The target is a GreA/GreB family elongation factor from Catalimonadaceae, possibly a single domain of it.

Target sequence: MSKKIVVTERDYDLISKFVNYNPHNLSSYSYSRLVEELKEANIVSGDKIPEGVIGLNSEVTLYENTLGKEIKITLVVPSKVNPKNNKISIFSPLGVALIGYHEGDSVEWEVHGTVRQYKVLQVINSGHKE

Starting nanobody (numbered sequentially, without an antibody scheme): QVQLVESGGGLVQAGGSLRLSCAASERTLGDYAIGWFRQAPGKEREFVAAINWRSGSTDYADSVKGRFTISRDNNKNTISLQMNSLKPEDTAVYYCAAGDSDWLYSNEVLYYHWGQGTQVTVSS

Predicted starting complex, target first:
């Protein structure tokens, strides 16, 4: 619903450029929702992501209601995707659903008419280089 | 909305072959990667193989490489899984699933539409 997402200036710029130049890689629903969320986003200074906030290079533990399972993922730029290590694109439907949310949040997202619900159990932002 | 229906399951002797099919309700799967997953009794559902519909790129679980082949038929809007040199360990319910096509993911959480499954039983 209308929860304002939190993004760093760096992540906002990267996401905005992707949305503007690569709209074909997003479903109409994901595109529209992401554009709306970015307009209302709380943009924090610099490129250091706040504790507990999901952004680029975040390691995230989720509970997904439909499968009833926990999963650990890392959100990365497309060039660093590694499906075998659960490094998924920040611009994938799951990545887009999670950007800017906080540890403890519940997130709802629609992909091709299927609604997925996630509970964000843990976010780890420390230790990455880049 | 895409609906997926698996077919082709059955009973086969070890060393034999079986071909599974996945039919989709939508006329085009161009926006999807299609994966096959399997679940043996009492075990977690596991990745088997996936194909990017548009590019034709494929990936396989290590346990099935060289024995299974995933392929597509654009005209029939179907995906097939050819399973050769079957072992009793391949006994499972096999599921077809559709997810985003940006990569060929092996994690089931990234697949959003699922079929009901078809049983494959490999006798020793």
């Amino acid at each position: 619903m209308s929860k304002k997402i939190v993004v760093t200036e760096r992540d906002y710029d990267l996401i905005s450029k992707f949305v503007n130049y690569n709209p074909h890689n997003l479903s109409s629903y994901s595109y529209s929702r992401l554009v709306e969320e970015l307009k209302e986003a709380n943009i924090v200074s610099g490129d250091k992501i706040p504790e507990g906030v999901i952004g680029l290079n975040s390691e995230v533990t989720l509970y997904e209601n439909t499968l009833g399972k926990e999963i650990k993922i890392t959100l990365v730029v497309p060039s660093k995707v590694n499906p075998k290590n659960n490094k998924i694109s920040i611009f994938s439907p799951l990545g887009v659903a999670l950007i800017g949310y906080h540890e403890g949040d519940s997130v709802e997202w629609e992909v091709h008419g299927t609604v997925r619900q996630y509970k964000v159990l843990q976010v780890i932002n420390s230790g990455h280089k880049e | 909305q895409v609906q997926l229906v698996e077919s082709g399951g059955g009973l086969v002797q070890a060393g034999g072959s079986l071909r599974l099919s996945c039919a989709a309700s939508e006329r085009t799967l161009g926006d999807y990667a299609i994966g096959w997953f399997r679940q043996a009794p009492g075990k977690e559902r596991e990745f088997v193989a996936a194909i990017n519909w548009r590019s034709g790129s494929t990936d396989y679980a290590d346990s099935v490489k060289g024995r299974f082949t995933i392929s597509r038929d654009n005209n029939k809007n179907t995906i097939s899984l050819q399973m050769n040199s079957l072992k009793p360990e391949d006994t499972a319910v096999y599921y077809c699933a559709a997810g985003d096509s940006d990569w060929l993911y092996s994690n089931e959480v990234l697949y959003y539409h699922w079929g009901q499954g078809t049983q494959v039983t490999v006798s020793s």

All structures and effects on binding are computed by a structure prediction model, and none is measured.

## Round 1

The swaps D31N, W103H and Y111W together give a predicted improvement and become the running best. In CDR3, the smaller H103 keeps the tryptophan's packing on target V81 but has less contact with P83. W111 loses the tyrosine's backbone hydrogen bond to target R116, while binder L110 gains packing on target I71. Position 31, in CDR1, only grazes target H112 in either form. No single swap can take the credit.

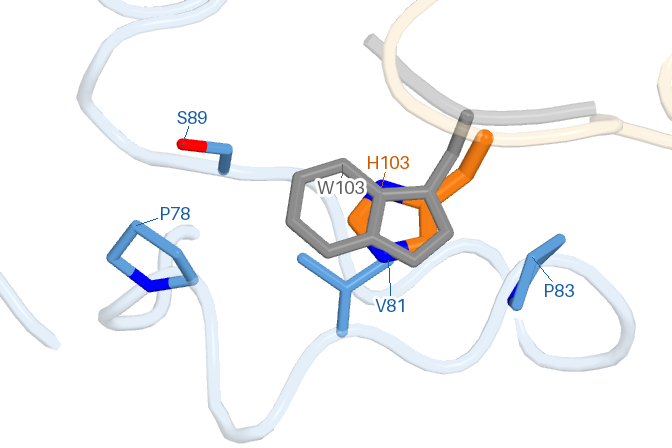
W103H near target V81 and P83, with the old side chain gray, the new one orange and target residues blue. In every panel, a dashed line is a polar contact in that particular model; the text counts only contacts that most of the models share.

## Round 2

For N107D, the model predicts improved binding, and the swap is kept. This CDR3 residue still packs on target I71 and now also contacts and hydrogen-bonds to target N86. Aspartate is about the size of asparagine but a stronger hydrogen-bond acceptor, which may explain the gain.

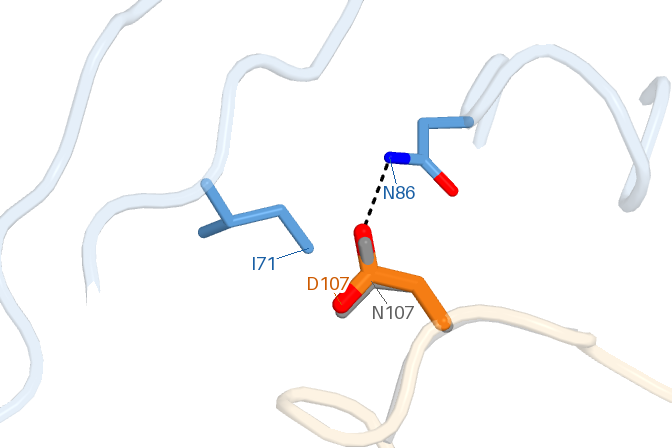
N107D with target I71 and N86.

## Round 3

The S101K, S106H variant is a stronger predicted binder than the running best and replaces it. S106 only brushes the target's P83–K84 loop, whereas H106 packs on K84 and forms a backbone-to-backbone hydrogen bond with P83. Binder H103 gives up its remaining packing on P83. Position 101 has no consistent contact either way, so H106 is the likelier contributor, although it is not tested alone.

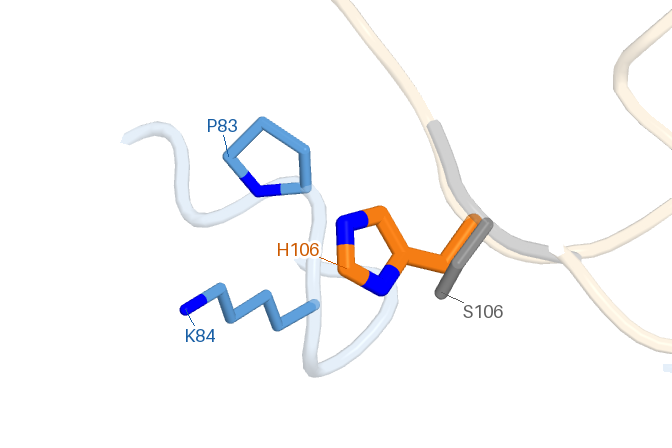
S106H with target P83 and K84.

## Round 4

Checked in silico, L104V with Y105F looks like a downgrade, and the pair is set aside. Both residues at 104 make only marginal contact with target P83. F105 lacks the tyrosine hydroxyl but keeps its packing on target P83 and I88, and adds N86. These contacts do not explain the decline.

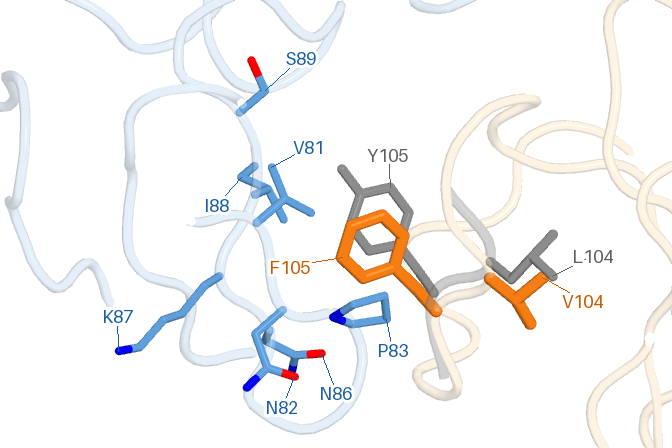
Y105F and L104V near target P83, N86 and I88.

## Round 5

The computed interface for H103D, V109P and Y112F is far worse than that of the running best. The model cannot place the variant reliably, so its contacts are unknown. In the running best, H103 packs on target V81, and V109 on target E64, L67 and I71. Y112 packs on target V111, H112 and R116, with a backbone hydrogen bond to R116. A charge beside V81, a proline constraining CDR3 or the missing hydroxyl could each be responsible.

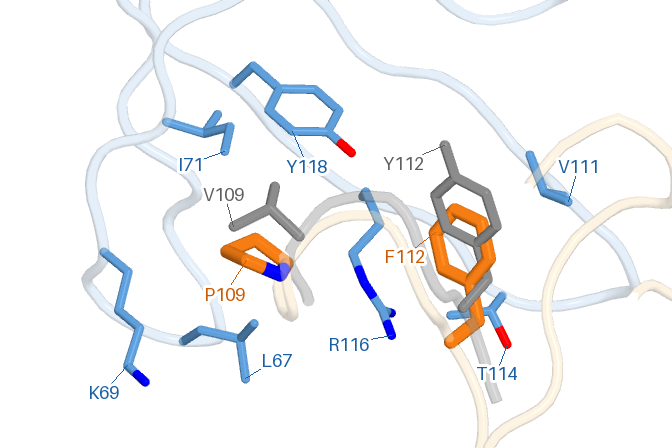
Y112F and V109P with target L67, I71, V111 and R116.

## Round 6

Y32L, H106N and H113S amount to a large predicted setback. L32 in CDR1 still packs on target H112. N106 loses the histidine's packing on target K84 and its backbone bond to P83. S113 hydrogen-bonds to target T114 in place of the H112 backbone. A new salt bridge from binder D59 to target K84 evidently does not compensate, and the cost cannot be divided among the swaps.

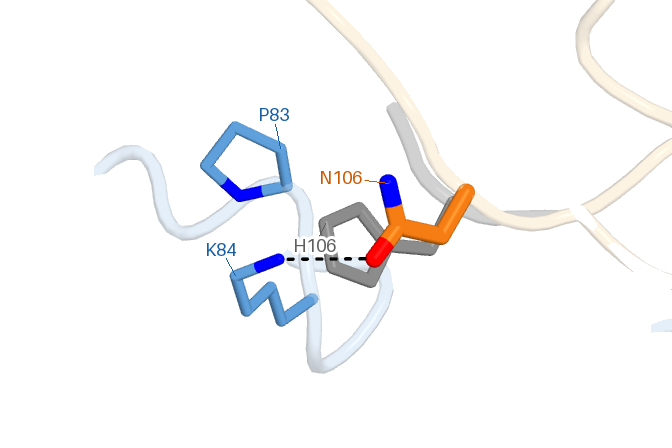
H106N with target P83 and K84.

## Round 7

For Y105H with H106E, the model predicts severely impaired binding and finds no dependable pose. Y105 had packed on target P83 and I88, a nonpolar surface that may suit the smaller, more polar histidine poorly. E106 replaces the ring that lay against target K84. Although glutamate could in principle pair with that lysine, no benefit is evident in this combination.

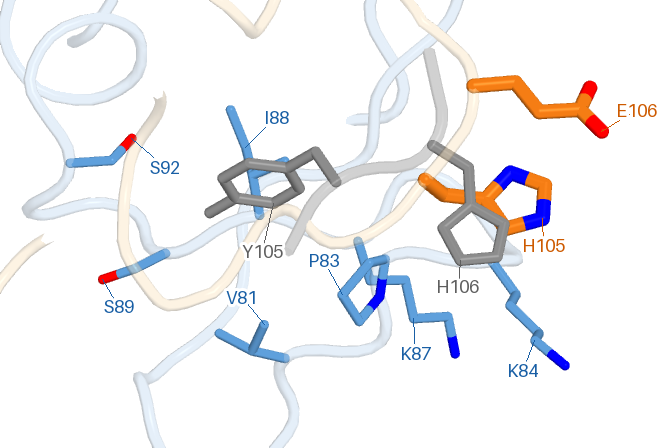
Y105H and H106E near target P83, K84 and I88.

## Round 8

The S55G, L104V, Y105F variant is a stronger predicted binder and becomes the running best. F105 packs on target P83 and I88 as tyrosine did, and V104 only skims P83. Binder H106 loses its packing on target K84, and binder D107 its hydrogen bond to target N86.

This variant differs from that of round 4 only by S55G, so the glycine turns the outcome in this background. Position 55 lies in CDR2 and makes no lasting target contact. Glycine may allow a more favorable loop conformation, but the contacts offer no explanation.

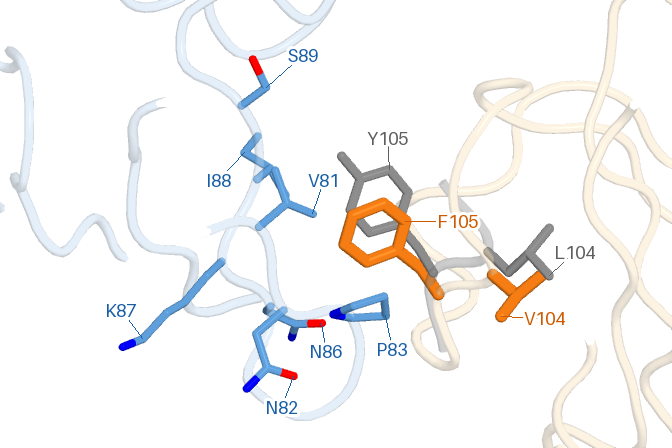
Y105F and L104V beside target P83 and I88.

## Round 9

In silico, V104G, F105Y and V109L look like a large downgrade. G104 remains peripheral, and Y105 adds target V81 to its P83 and I88 contacts. The longer L109 keeps target I71 but trades E64 for L67 and K69. Binder H103 loses target V81, and binder E108 loses target L67. The H106 and D107 contacts lost in round 8 return without rescuing the variant. Leucine may crowd its neighbor E108, or glycine may loosen CDR3.

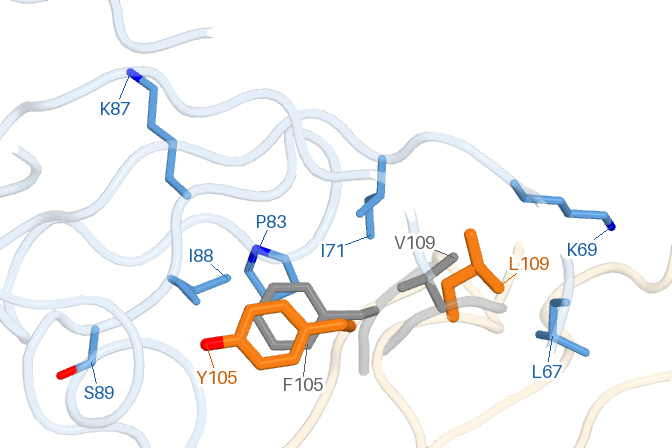
F105Y and V109L with target L67, K69, I71, P83 and I88.

## Round 10

The computed interface for D100K, D107A and Y112L is far worse than that of the running best, with no trustworthy placement. D100 had packed on and hydrogen-bonded to target H112, and D107 had packed on target I71. Y112 had covered target V111 and H112, with backbone bonds to T114 and R116. Reversing a charge, shortening a side chain and removing a ring could each disturb these contacts.

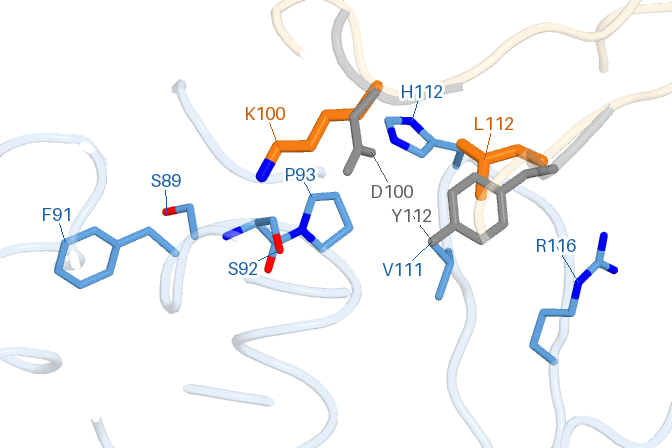
D100K and Y112L near target P93, V111 and H112, with the variant laid onto the earlier design's pose.

## Round 11

E108Q is a predicted setback. E108 in CDR3 packs on target L67 and K69 and forms a salt bridge with the lysine. Q108 retains only the L67 contact. Because glutamine is nearly the same shape but neutral, this single swap points to the value of a negative charge facing K69.

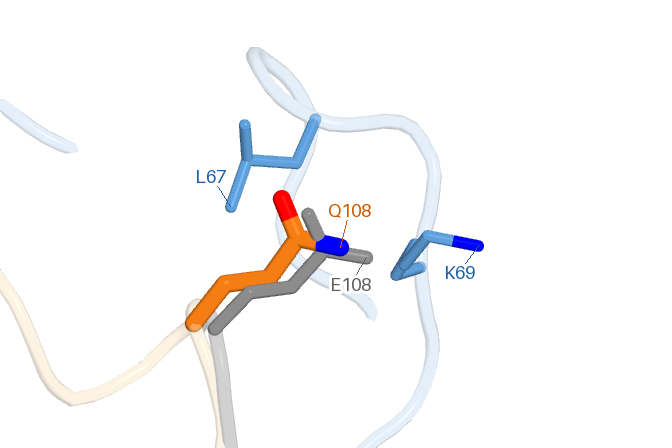
E108Q with target L67 and K69.

## Round 12

For G55S, V104S and L110F, the model predicts sharply impaired binding and gives no reliable pose. G55S undoes the swap that helped in round 8, and S104 puts a polar group at the margin of target P83. L110 had packed on target I71, where a rigid, bulkier phenylalanine may not fit. Their separate effects are unresolved.

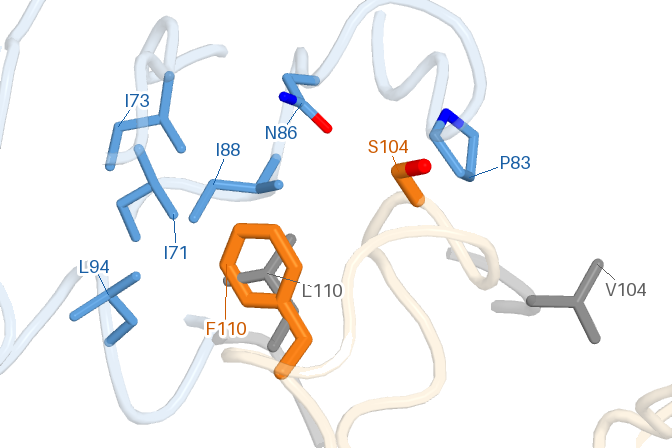
L110F and V104S near target I71 and P83.

## Round 13

The D100V, Y112Q, H113T variant is a much weaker predicted binder than the running best, and its position on the target is uncertain. All three original residues engage target H112: D100 by packing and a hydrogen bond, Y112 by packing, and H113 by a hydrogen bond to its backbone. Valine cannot hydrogen-bond through its side chain, and the other replacements lack rings, so the swaps plausibly dismantle this cluster.

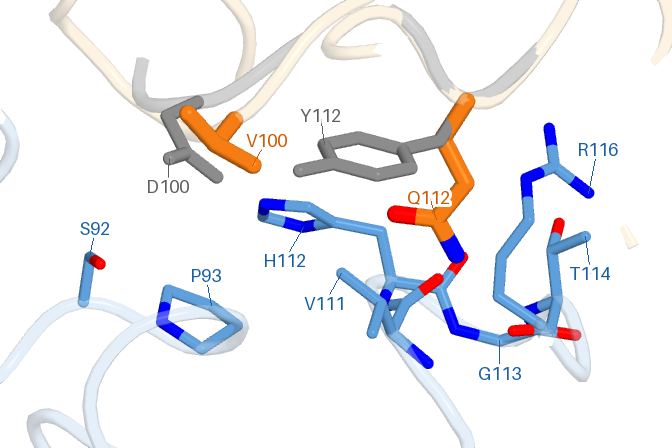
Y112Q and D100V near target V111, H112 and R116, with the variant laid onto the earlier design's pose.

## Round 14

Checked in silico, Y112W looks like a large downgrade. W112 keeps the packing on target V111 and H112 and the backbone bond to R116, and also reaches P93. However, its backbone bond to target T114 disappears, as do the hydrogen bonds from binder D100 and H113 to target H112. The larger ring appears to gain packing at the expense of the surrounding polar contacts.

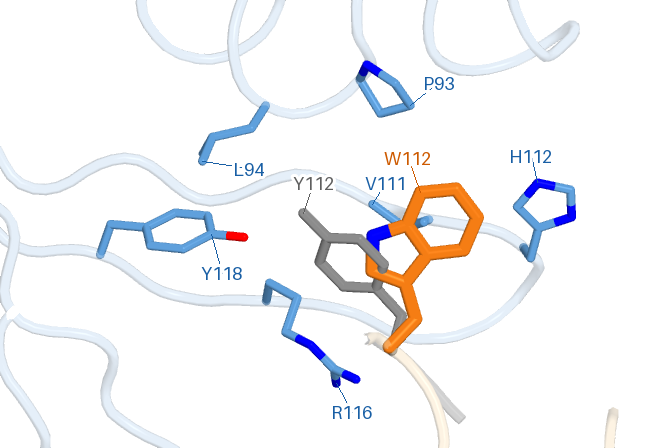
Y112W with target P93, V111, H112 and R116.

## Round 15

The computed interface for H103G with F105P is far worse than that of the running best. Packing on target V81, P83 and I88 dwindles to a faint touch on P83. The backbone bond to target R116 also shifts from binder Y112 to V109. Removing both rings probably leaves this nonpolar patch uncovered, and glycine and proline may also reshape CDR3.

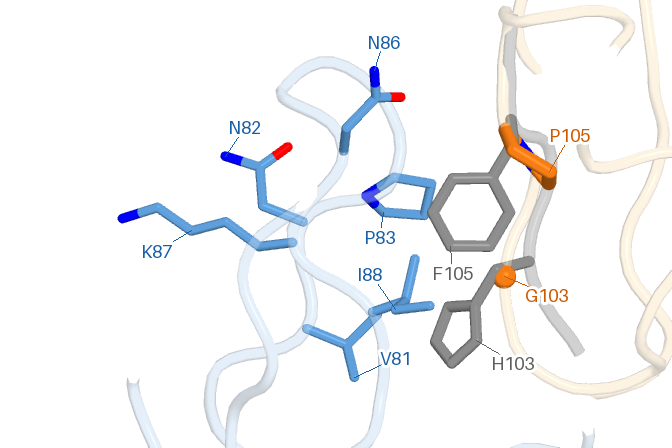
F105P and H103G near target V81, P83 and I88.

## Round 16

V109A is a large predicted setback. V109 packs on target E64 and I71, whereas the alanine variant adopts a different pose, with a backbone-to-backbone hydrogen bond from A109 to target L94. Valine's branched side chain seems to help seat the loop. The leucine and proline variants also fare poorly, consistent with a need for a close fit, though both carry other swaps.

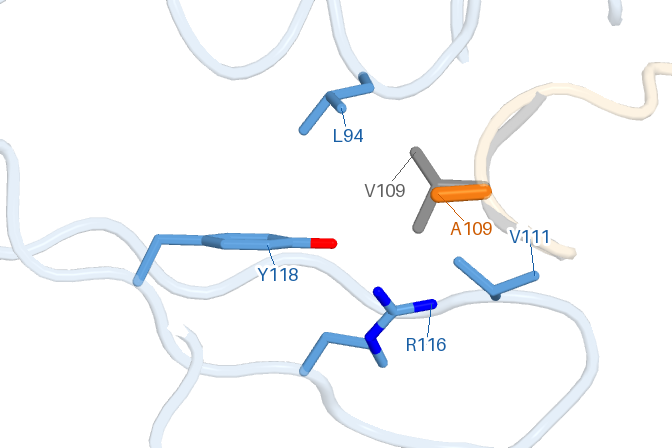
V109A with target L94, V111 and R116, with the old binder laid onto the new pose.

## Round 17

For Y32F with E108L, the model predicts impaired binding. F32 packs on target H112 just as tyrosine does. L108 still packs on target K69 but loses the salt bridge and the L67 contact. Together with round 11, this suggests that nonpolar contact cannot replace the charge, although Y32F may contribute.

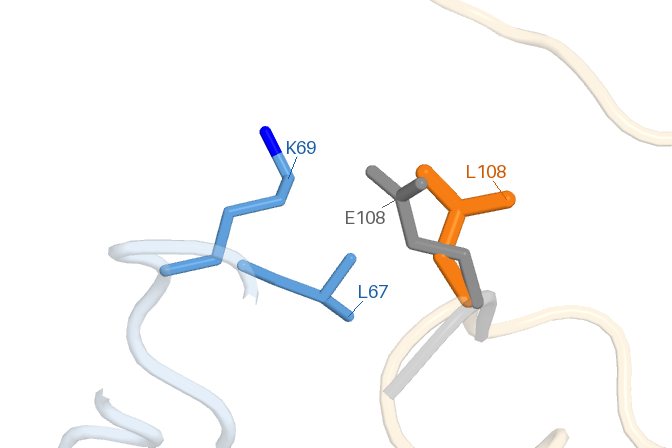
E108L with target L67 and K69.

## Round 18

The D100Y variant is a much weaker predicted binder than the running best. Y100 packs on target S92 and P93, abandoning the aspartate's packing and hydrogen bond with target H112. A short, acidic side chain appears to suit that histidine, and the ring's new contacts do not make up for the loss.

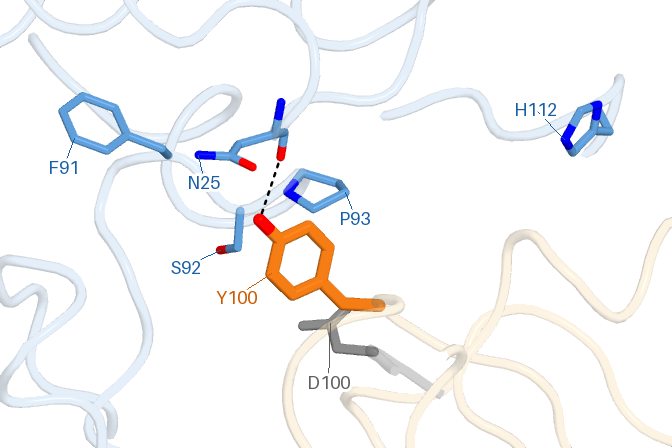
D100Y with target S92, P93 and H112.

## What the predictions favor

The overall best is the round 8 design, which carries D31N, S55G, S101K, W103H, L104V, Y105F, S106H, N107D and Y111W. It has a confidently modelled interface and is predicted to bind far better than the start.

Final sequence: QVQLVESGGGLVQAGGSLRLSCAASERTLGNYAIGWFRQAPGKEREFVAAINWRGGSTDYADSVKGRFTISRDNNKNTISLQMNSLKPEDTAVYYCAAGDKDHVFHDEVLWYHWGQGTQVTVSS

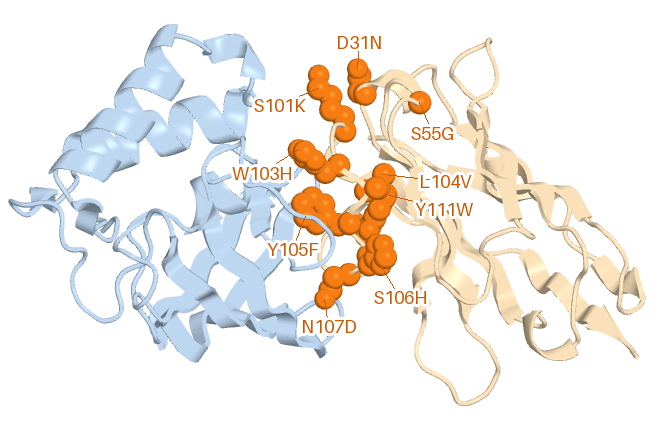
The final complex, with the target pale blue, the binder pale orange and side chains that differ from the start as orange spheres.

CDR3 carries most of the interface. Around target H112, the predictions favor a short acid at binder position 100 and tyrosine at 112, supported by H113 and CDR1 Y32. Along the target's E64–I71 stretch, they favor glutamate at 108 to pair with K69, which framework E44 also does, and a compact, branched valine at 109. D107 and L110 add packing on target I71. Against target V81, P83 and I88, the favored designs place rings: histidine at 103 and phenylalanine or tyrosine at 105. Away from the interface, glycine at 55 helps in the background tested.

The predictions most clearly disfavor neutralizing E108, shrinking V109 to alanine, or putting larger aromatic rings at 100 and 112. With less certainty, because the swaps come in groups, they also disfavor proline at 105 or 109 and glycine at 103 or 104. Extra packing is not favored when it costs the hydrogen bonds to target H112.